Scientist: The starting design is an antibody Fv against a DUF1508 domain-containing protein from Solimonas.

Target: MAKANYFIRVIHKGREKDYFDFWRRNSTTNAAGEQLNADLVGFEVTQSGNDADDAIASVRRKHAGLQIDTQSVRVDEAA

Starting design: VH: QITLKESGPTLVKPTQTLTLTCTFSGFSLDTEGTRISWIRQPPGKALEWLALIFYNDDKSNNPSLKSRLTVTKDTSKNQVVLTMTNMDPVDTATYYCARQQGSESLSYWGQGTLVTVSS VL: DIQMTQSPSSLSTSVGDRVTITCRASQGVLFAVAWYQQKPGKAPKLLIYEATNLLSGVASRFSGSGSGTDFTFTISSLQPEDVATYFCQQEWTKHKTFGQGTKLEIK

Predicted starting complex, target first:
Amino acid sequence: MAKANYFIRVIHKGREKDYFDFWRRNSTTNAAGEQLNADLVGFEVTQSGNDADDAIASVRRKHAGLQIDTQSVRVDEAA
Amino acid sequence: QITLKESGPTLVKPTQTLTLTCTFSGFSLDTEGTRISWIRQPPGKALEWLALIFYNDDKSNNPSLKSRLTVTKDTSKNQVVLTMTNMDPVDTATYYCARQQGSESLSYWGQGTLVTVSS
Amino acid sequence: DIQMTQSPSSLSTSVGDRVTITCRASQGVLFAVAWYQQKPGKAPKLLIYEATNLLSGVASRFSGSGSGTDFTFTISSLQPEDVATYFCQQEWTKHKTFGQGTKLEIK
Repeated sequence: MAKANYFIRVIHKGREKDYFDFWRRNSTTNAAGEQLNADLVGFEVTQSGNDADDAIASVRRKHAGLQIDTQSVRVDEAA
Repeated sequence: QITLKESGPTLVKPTQTLTLTCTFSGFSLDTEGTRISWIRQPPGKALEWLALIFYNDDKSNNPSLKSRLTVTKDTSKNQVVLTMTNMDPVDTATYYCARQQGSESLSYWGQGTLVTVSS
Repeated sequence: DIQMTQSPSSLSTSVGDRVTITCRASQGVLFAVAWYQQKPGKAPKLLIYEATNLLSGVASRFSGSGSGTDFTFTISSLQPEDVATYFCQQEWTKHKTFGQGTKLEIK
């Protein structure tokens, strides 16, 4: 089988609660009053892999020390 | 005072569609950060989360049941409705609705309603 | 799906004893764990959210700790009213999974 591209979100260091509040709880602000958005809490990468687990493993190596949102993973199905 | 109550049939036959209504008071589902979940518990077994609906109408369903579940809300009636198709005896359980707000987990629960699926 | 494995499945101990229940997630869930108490015939009651935060109105003998995959729930001094089944839950993933429960009894 051919490799595919995967979109994977990586959480900014120190933004784990903000990430969770933004993406899982539909929060628009944090306790400090900051406006939350996707770029504040994390960033998305495109990663080639044999499957989602392979792509996640590659992103973990490239971004050691950061948390990966494994639920964000989706395959690039653009034709 | 925040309350939730589940209502609907207590006995359904296999293949029928279950419709349960969660009627709540003491809060608005339009308030930012508010969401209501459905949870079930077969007699003597673990809790199983089914679905949720947010204040902004975003929804999430248990993936293993996704095609069977529909959740909707009617904010003007203070109601959330769960519909579950193709009921089977293994779906016999107590069904709960429960409320979350902000960072808290499920802090307010209805009393639950036992639904028995049997011929 | 992330499985939550509780240990022990049941526990019998004496009033005043320290009780420890653990939950292990099959994958990391950060801090997104809650603990519930359920008495027979009743709905679950939330005690702890985000792994460590005690819900307002919950007795201070209850506490939680952990992050990632390993989580602990503690009752510092068991009281008779603490007889119940306890559940952990992770909320990190789309499929919010509960542990199988721990039945707590008094000798």

How does it sit?

Colleague: All structures and binding effects here are predicted, not measured. With each chain numbered sequentially, the heavy-chain loops hold the target's Arg25 to Thr28 stretch. Light-chain aromatics cover target Phe20, and light-chain Glu50 forms salt bridges with target Lys17 and Arg25. Each step is compared with the incumbent, the best design so far.

Scientist: Heavy-chain Glu32 hydrogen-bonds to target Thr28, while light-chain Lys94 has no lasting contact. What does heavy-chain p.Glu32Lys + light-chain p.Lys94Gln do?

Colleague: Predicted affinity is about unchanged, so the incumbent stays. The lysine only grazes target Thr28 and the glutamine finds no partner, suggesting those hydrogen bonds are dispensable.

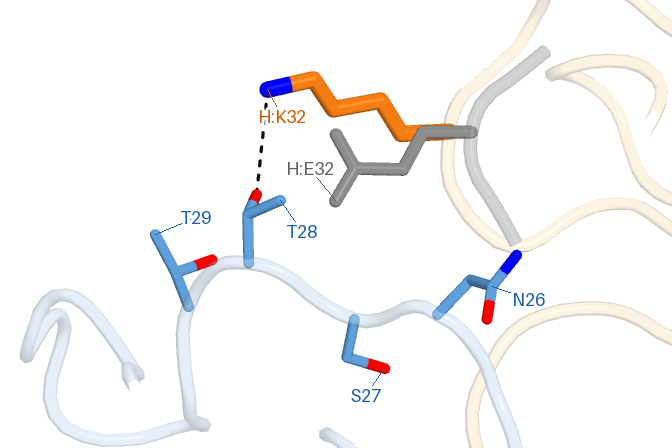
Heavy-chain p.Glu32Lys near target Thr28, with the old side chain gray, the new orange and target residues blue. Throughout, dashed lines are the polar contacts of just the one model drawn; only those that persist from model to model count as bonds in the text.

Scientist: And heavy-chain p.Glu32Thr + light-chain p.Phe31Leu? That changes the same glutamate, plus a ring lying against target Glu16, Lys17 and Phe20.

Colleague: The pair is computed to be strongly unfavorable. No reliable binding arrangement emerges. I suspect the lost ring, though neither swap is isolated.

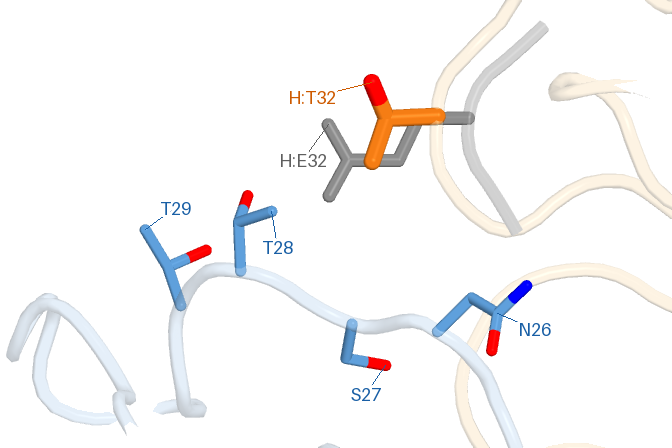
Heavy-chain p.Glu32Thr beside target Asn26 to Thr29.

Scientist: Light-chain Leu30 rests on target Gln67. What about p.Leu30Gly?

Colleague: Predicted affinity falls sharply, and the antibody cannot be placed with confidence. Glycine removes the side chain and may loosen the loop.

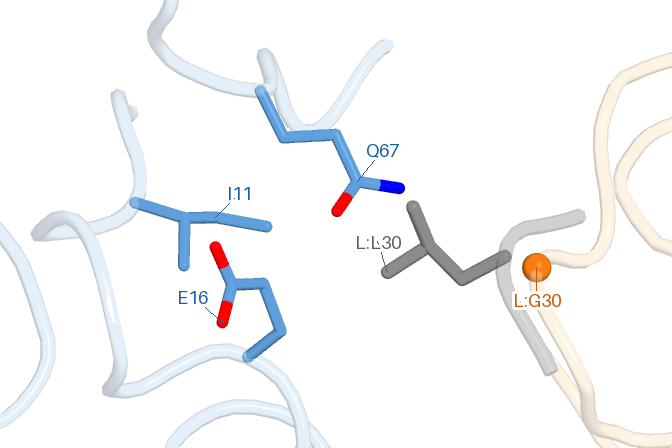
Light-chain p.Leu30Gly with target Ile11, Glu16 and Gln67.

Scientist: Light-chain Trp92 lies against target Tyr19, Phe20 and Asp69, its backbone bonding to Arg24. How does p.Trp92His fare?

Colleague: It is predicted to destabilize the complex greatly, leaving no trustworthy pose. The smaller, more polar ring probably cannot cover that aromatic patch.

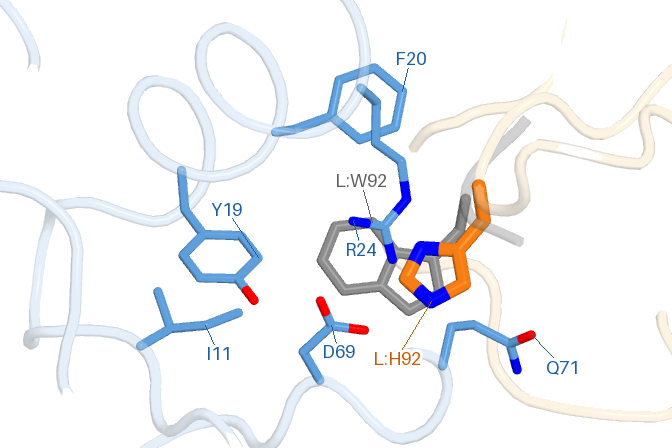
Light-chain p.Trp92His with target Tyr19, Phe20, Arg24 and Asp69.

Scientist: Heavy-chain Phe54 touches target Arg25 and Asn26. What happens with p.Phe54Trp?

Colleague: Predicted affinity falls. Tryptophan also reaches target Arg24, but heavy-chain Arg35 leaves target Arg25, and heavy-chain Asn56 loses its bond to target Asn26. The bulk may displace its neighbors.

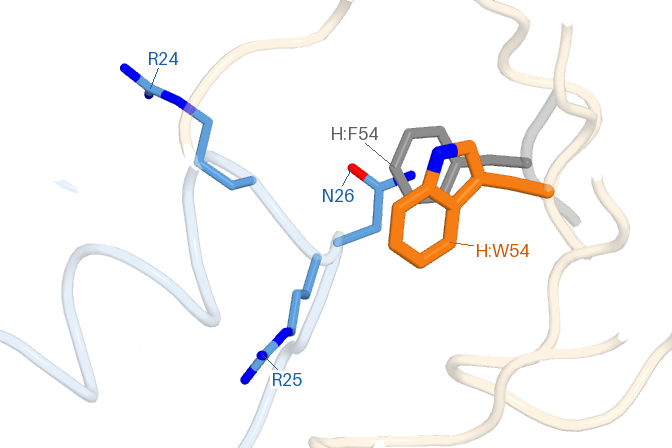
Heavy-chain p.Phe54Trp with target Arg24, Arg25 and Asn26.

Scientist: Back at the light-chain tryptophan on target Tyr19 and Phe20, what does p.Trp92Arg give?

Colleague: A large fall in predicted affinity, with no dependable pose. Arginine is long, but a flexible, charged side chain seems a poor substitute for a broad ring.

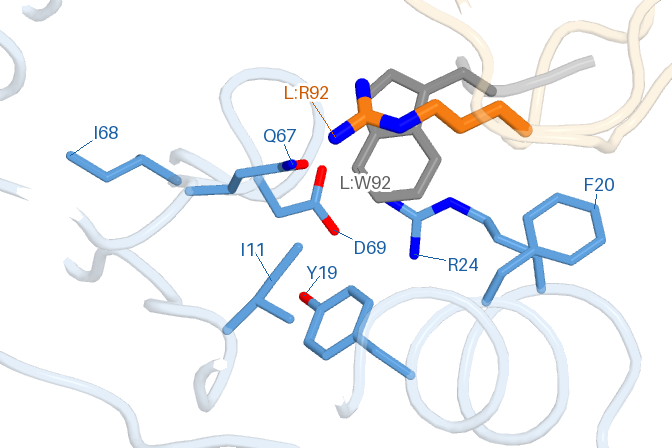
Light-chain p.Trp92Arg near target Tyr19, Phe20 and Asp69.

Scientist: Heavy-chain Asn56 and Asp58 hydrogen-bond to target Asn26. What about p.Asn56Tyr + p.Asp58Gly?

Colleague: That step is computed to be unfavorable. Tyrosine merely leans on target Asn26, glycine makes no stable contact, and heavy-chain Glu32 and Phe54 lose some contacts. The target's amide probably prefers hydrogen-bonding partners, but the swaps cannot be separated.

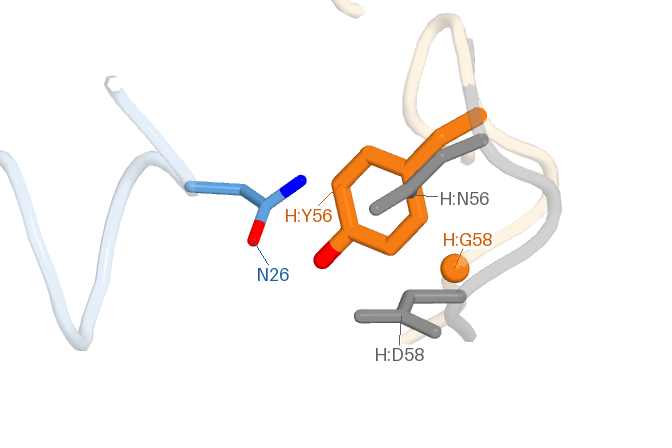
Heavy-chain p.Asn56Tyr + p.Asp58Gly around target Asn26.

Scientist: Light-chain Thr93 touches target Gln71. Does p.Thr93Asn matter?

Colleague: It is computed to be roughly neutral and is not kept. Asparagine, also small and polar, preserves that contact.

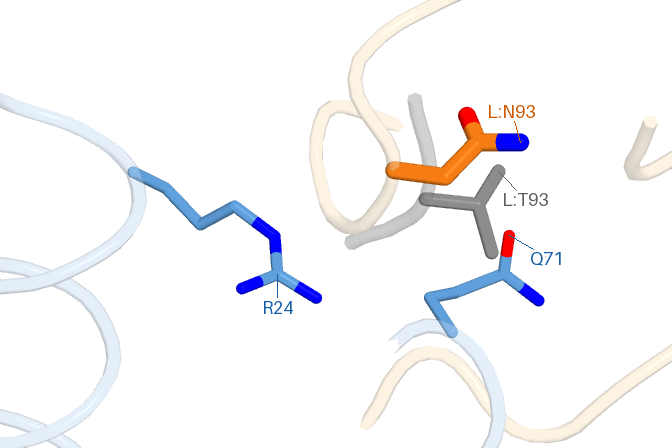
Light-chain p.Thr93Asn with target Arg24 and Gln71.

Scientist: Heavy-chain Gly33 just brushes target Arg25. What does p.Gly33Asp do?

Colleague: Predicted affinity holds about level, so the starting design remains the incumbent. Aspartate hydrogen-bonds to target Ser27, while heavy-chain Tyr55 stops resting on target Asn26. These effects may cancel.

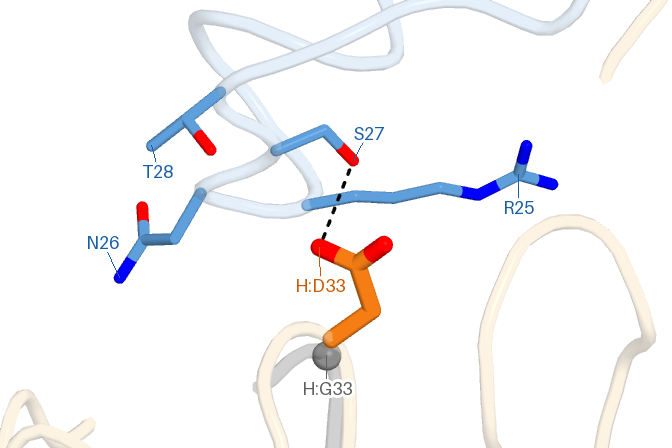
Heavy-chain p.Gly33Asp beside target Arg25 to Thr28.

Scientist: And light-chain p.Leu30His, replacing the leucine against target Gln67?

Colleague: It is predicted to destabilize the complex severely. Histidine meets target Glu16 instead, light-chain Phe31 loses that residue, and light-chain Trp92 loses target Asp69. Together with the glycine result, this suggests leucine helps seat the nearby aromatics.

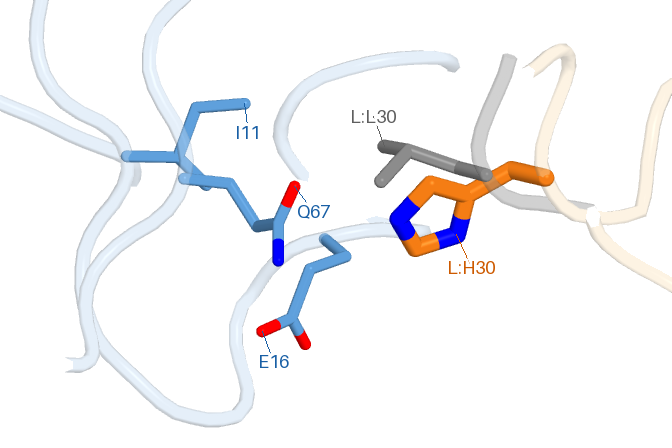
Light-chain p.Leu30His with target Ile11, Glu16 and Gln67.

Scientist: What about heavy-chain p.Asn56Asp, at the asparagine bonded to target Asn26?

Colleague: Predicted affinity rises, making this the incumbent. Aspartate keeps the bond, and light-chain Lys94 now also bonds to target Asn26. A negative charge with nearly the same shape may organize this polar cluster.

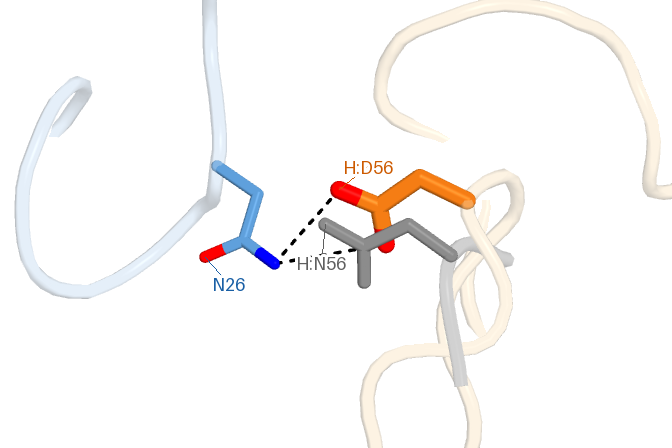
Heavy-chain p.Asn56Asp beside target Asn26.

Scientist: Heavy-chain Tyr55 starts out against target Asn26, hydrogen-bonding to its backbone. How does adding p.Tyr55Trp fare?

Colleague: It is predicted to stabilize the complex and is carried forward. The hydrogen bond goes, but tryptophan spans target Arg25 and Asn26. The broader surface probably outweighs that loss.

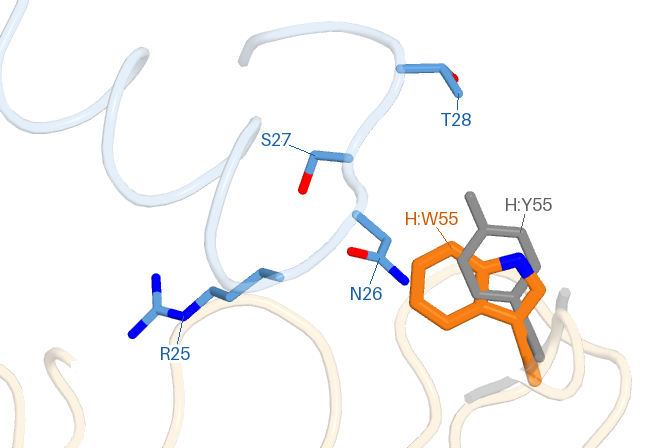
Heavy-chain p.Tyr55Trp alongside target Arg25 to Thr28.

Scientist: Heavy-chain Arg35 touches like-charged target Arg25. Light-chain Glu50 pairs with target Lys17 and Arg25 but sits near Asp21. What of heavy-chain p.Arg35Lys + light-chain p.Glu50Tyr?

Colleague: Together they are computed to be unfavorable. Lysine still touches target Arg25, while tyrosine meets target Lys17 and Phe20 and bonds to Asp21. Light-chain Glu91 gains a salt bridge to target Arg25, but the gains apparently fail to repay the losses, including the replaced glutamate's bridges.

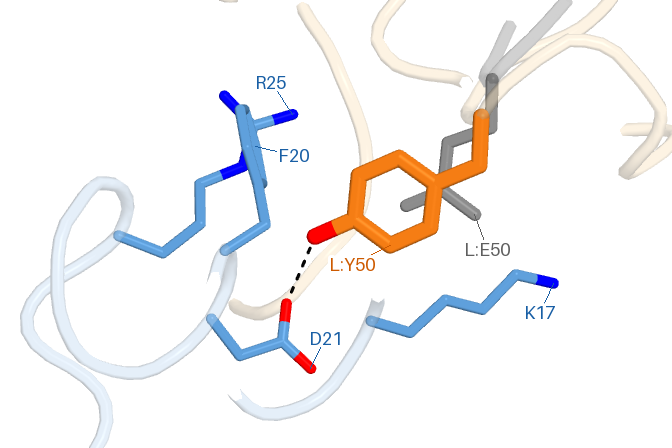
Light-chain p.Glu50Tyr with target Lys17, Phe20, Asp21 and Arg25.

Scientist: Heavy-chain Glu32 bonds to target Thr28, and light-chain Ala32 touches target Phe20. What about heavy-chain p.Glu32Asp + light-chain p.Ala32Thr?

Colleague: Predicted affinity falls. The shorter aspartate loses target Thr28, while threonine stays on Phe20. Since losing those bonds is tolerated in the first step, crowding by threonine is plausible but unproven.

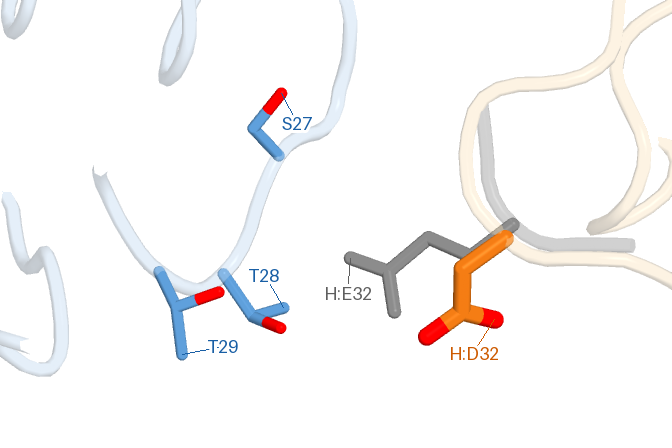
Heavy-chain p.Glu32Asp near target Ser27, Thr28 and Thr29.

Scientist: In heavy-chain p.Gln100Ser + light-chain p.Lys96Trp, neither original residue consistently touches the target. What happens?

Colleague: The pair is computed to be favorable and joins the incumbent. Neither new residue makes lasting target contact, but light-chain Glu91 now meets target Phe20 and forms a salt bridge with Arg25. The effect looks indirect, and neither swap can be credited alone.

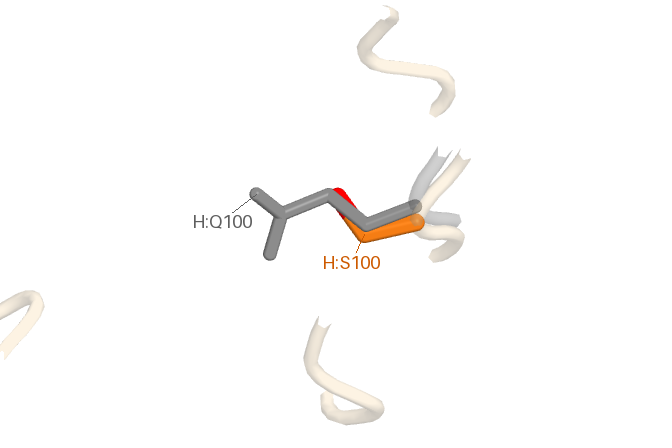
Heavy-chain p.Gln100Ser, with no target residue close enough to draw.

Scientist: Heavy-chain Ser103 bonds to target Lys17 and, through its backbone, Arg25. Light-chain Trp92 now covers target Ile11, Tyr19, Phe20 and Asp69. What does heavy-chain p.Ser103Glu + light-chain p.Trp92Val do?

Colleague: Predicted affinity falls steeply. Glutamate gains a salt bridge to target Lys17, but valine keeps only the backbone bond to target Arg24, and light-chain Gln27 and Leu30 lose contacts. Given the other swaps there, the missing tryptophan is the likely cause.

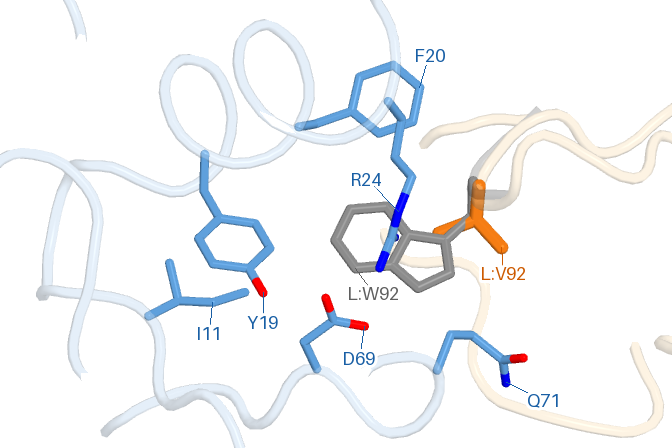
Light-chain p.Trp92Val with target Ile11, Tyr19, Phe20 and Asp69.

Scientist: And light-chain p.Phe31Val, replacing the ring on target Glu16, Lys17 and Phe20?

Colleague: It is predicted to destabilize the complex. Valine makes no persistent contact, probably because it is too short to reach that helix.

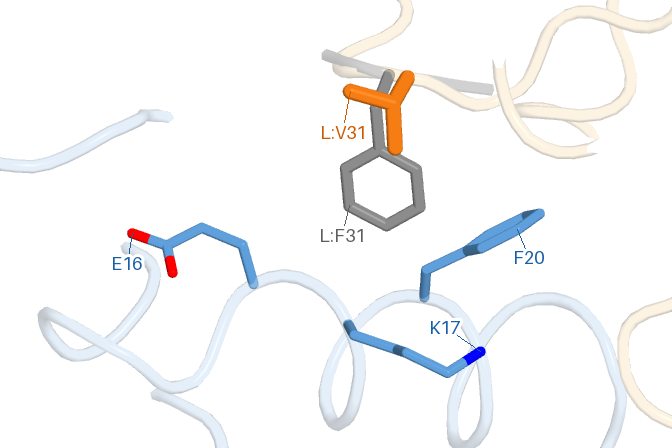
Light-chain p.Phe31Val with target Glu16, Lys17 and Phe20.

Scientist: Which design comes out best?

Colleague: The one carrying heavy-chain p.Tyr55Trp + p.Asn56Asp + p.Gln100Ser and light-chain p.Lys96Trp. It is computed to be far more favorable than the start, with a confidently modelled interface.

Final design: VH: QITLKESGPTLVKPTQTLTLTCTFSGFSLDTEGTRISWIRQPPGKALEWLALIFWDDDKSNNPSLKSRLTVTKDTSKNQVVLTMTNMDPVDTATYYCARSQGSESLSYWGQGTLVTVSS VL: DIQMTQSPSSLSTSVGDRVTITCRASQGVLFAVAWYQQKPGKAPKLLIYEATNLLSGVASRFSGSGSGTDFTFTISSLQPEDVATYFCQQEWTKHWTFGQGTKLEIK

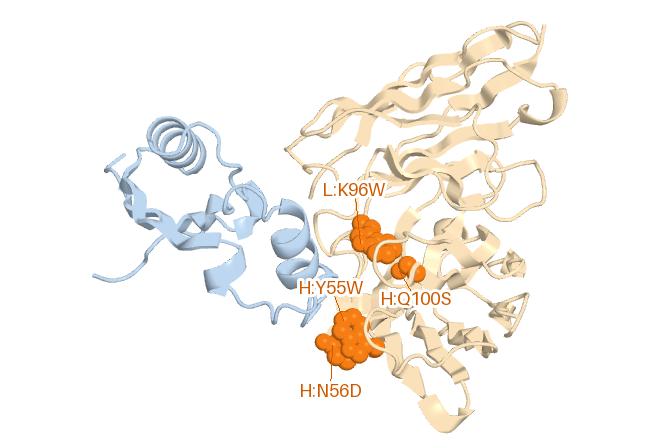
The final complex, target pale blue and binder pale orange, with changed side chains as orange spheres.

Scientist: So what does this target want from a binder?

Colleague: Around target Tyr19 and Phe20, the predictions favor large aromatics at light-chain 31 and 92, with leucine at 30 and perhaps a small residue at 32. Target Lys17 and Arg25 appear to suit acidic partners, supplied by light-chain Glu50 and, for Arg25, light-chain Glu91. Around target Arg25 and Asn26, they favor the rings of heavy-chain Phe54 and Trp55, with short hydrogen-bonding acids at heavy-chain 56 and 58. Residues without direct contact can matter too.

They disfavor shrinking the light-chain aromatics, putting glycine or histidine at light-chain 30, and enlarging heavy-chain Phe54. A new contact is not expected to help if it costs the surrounding fit.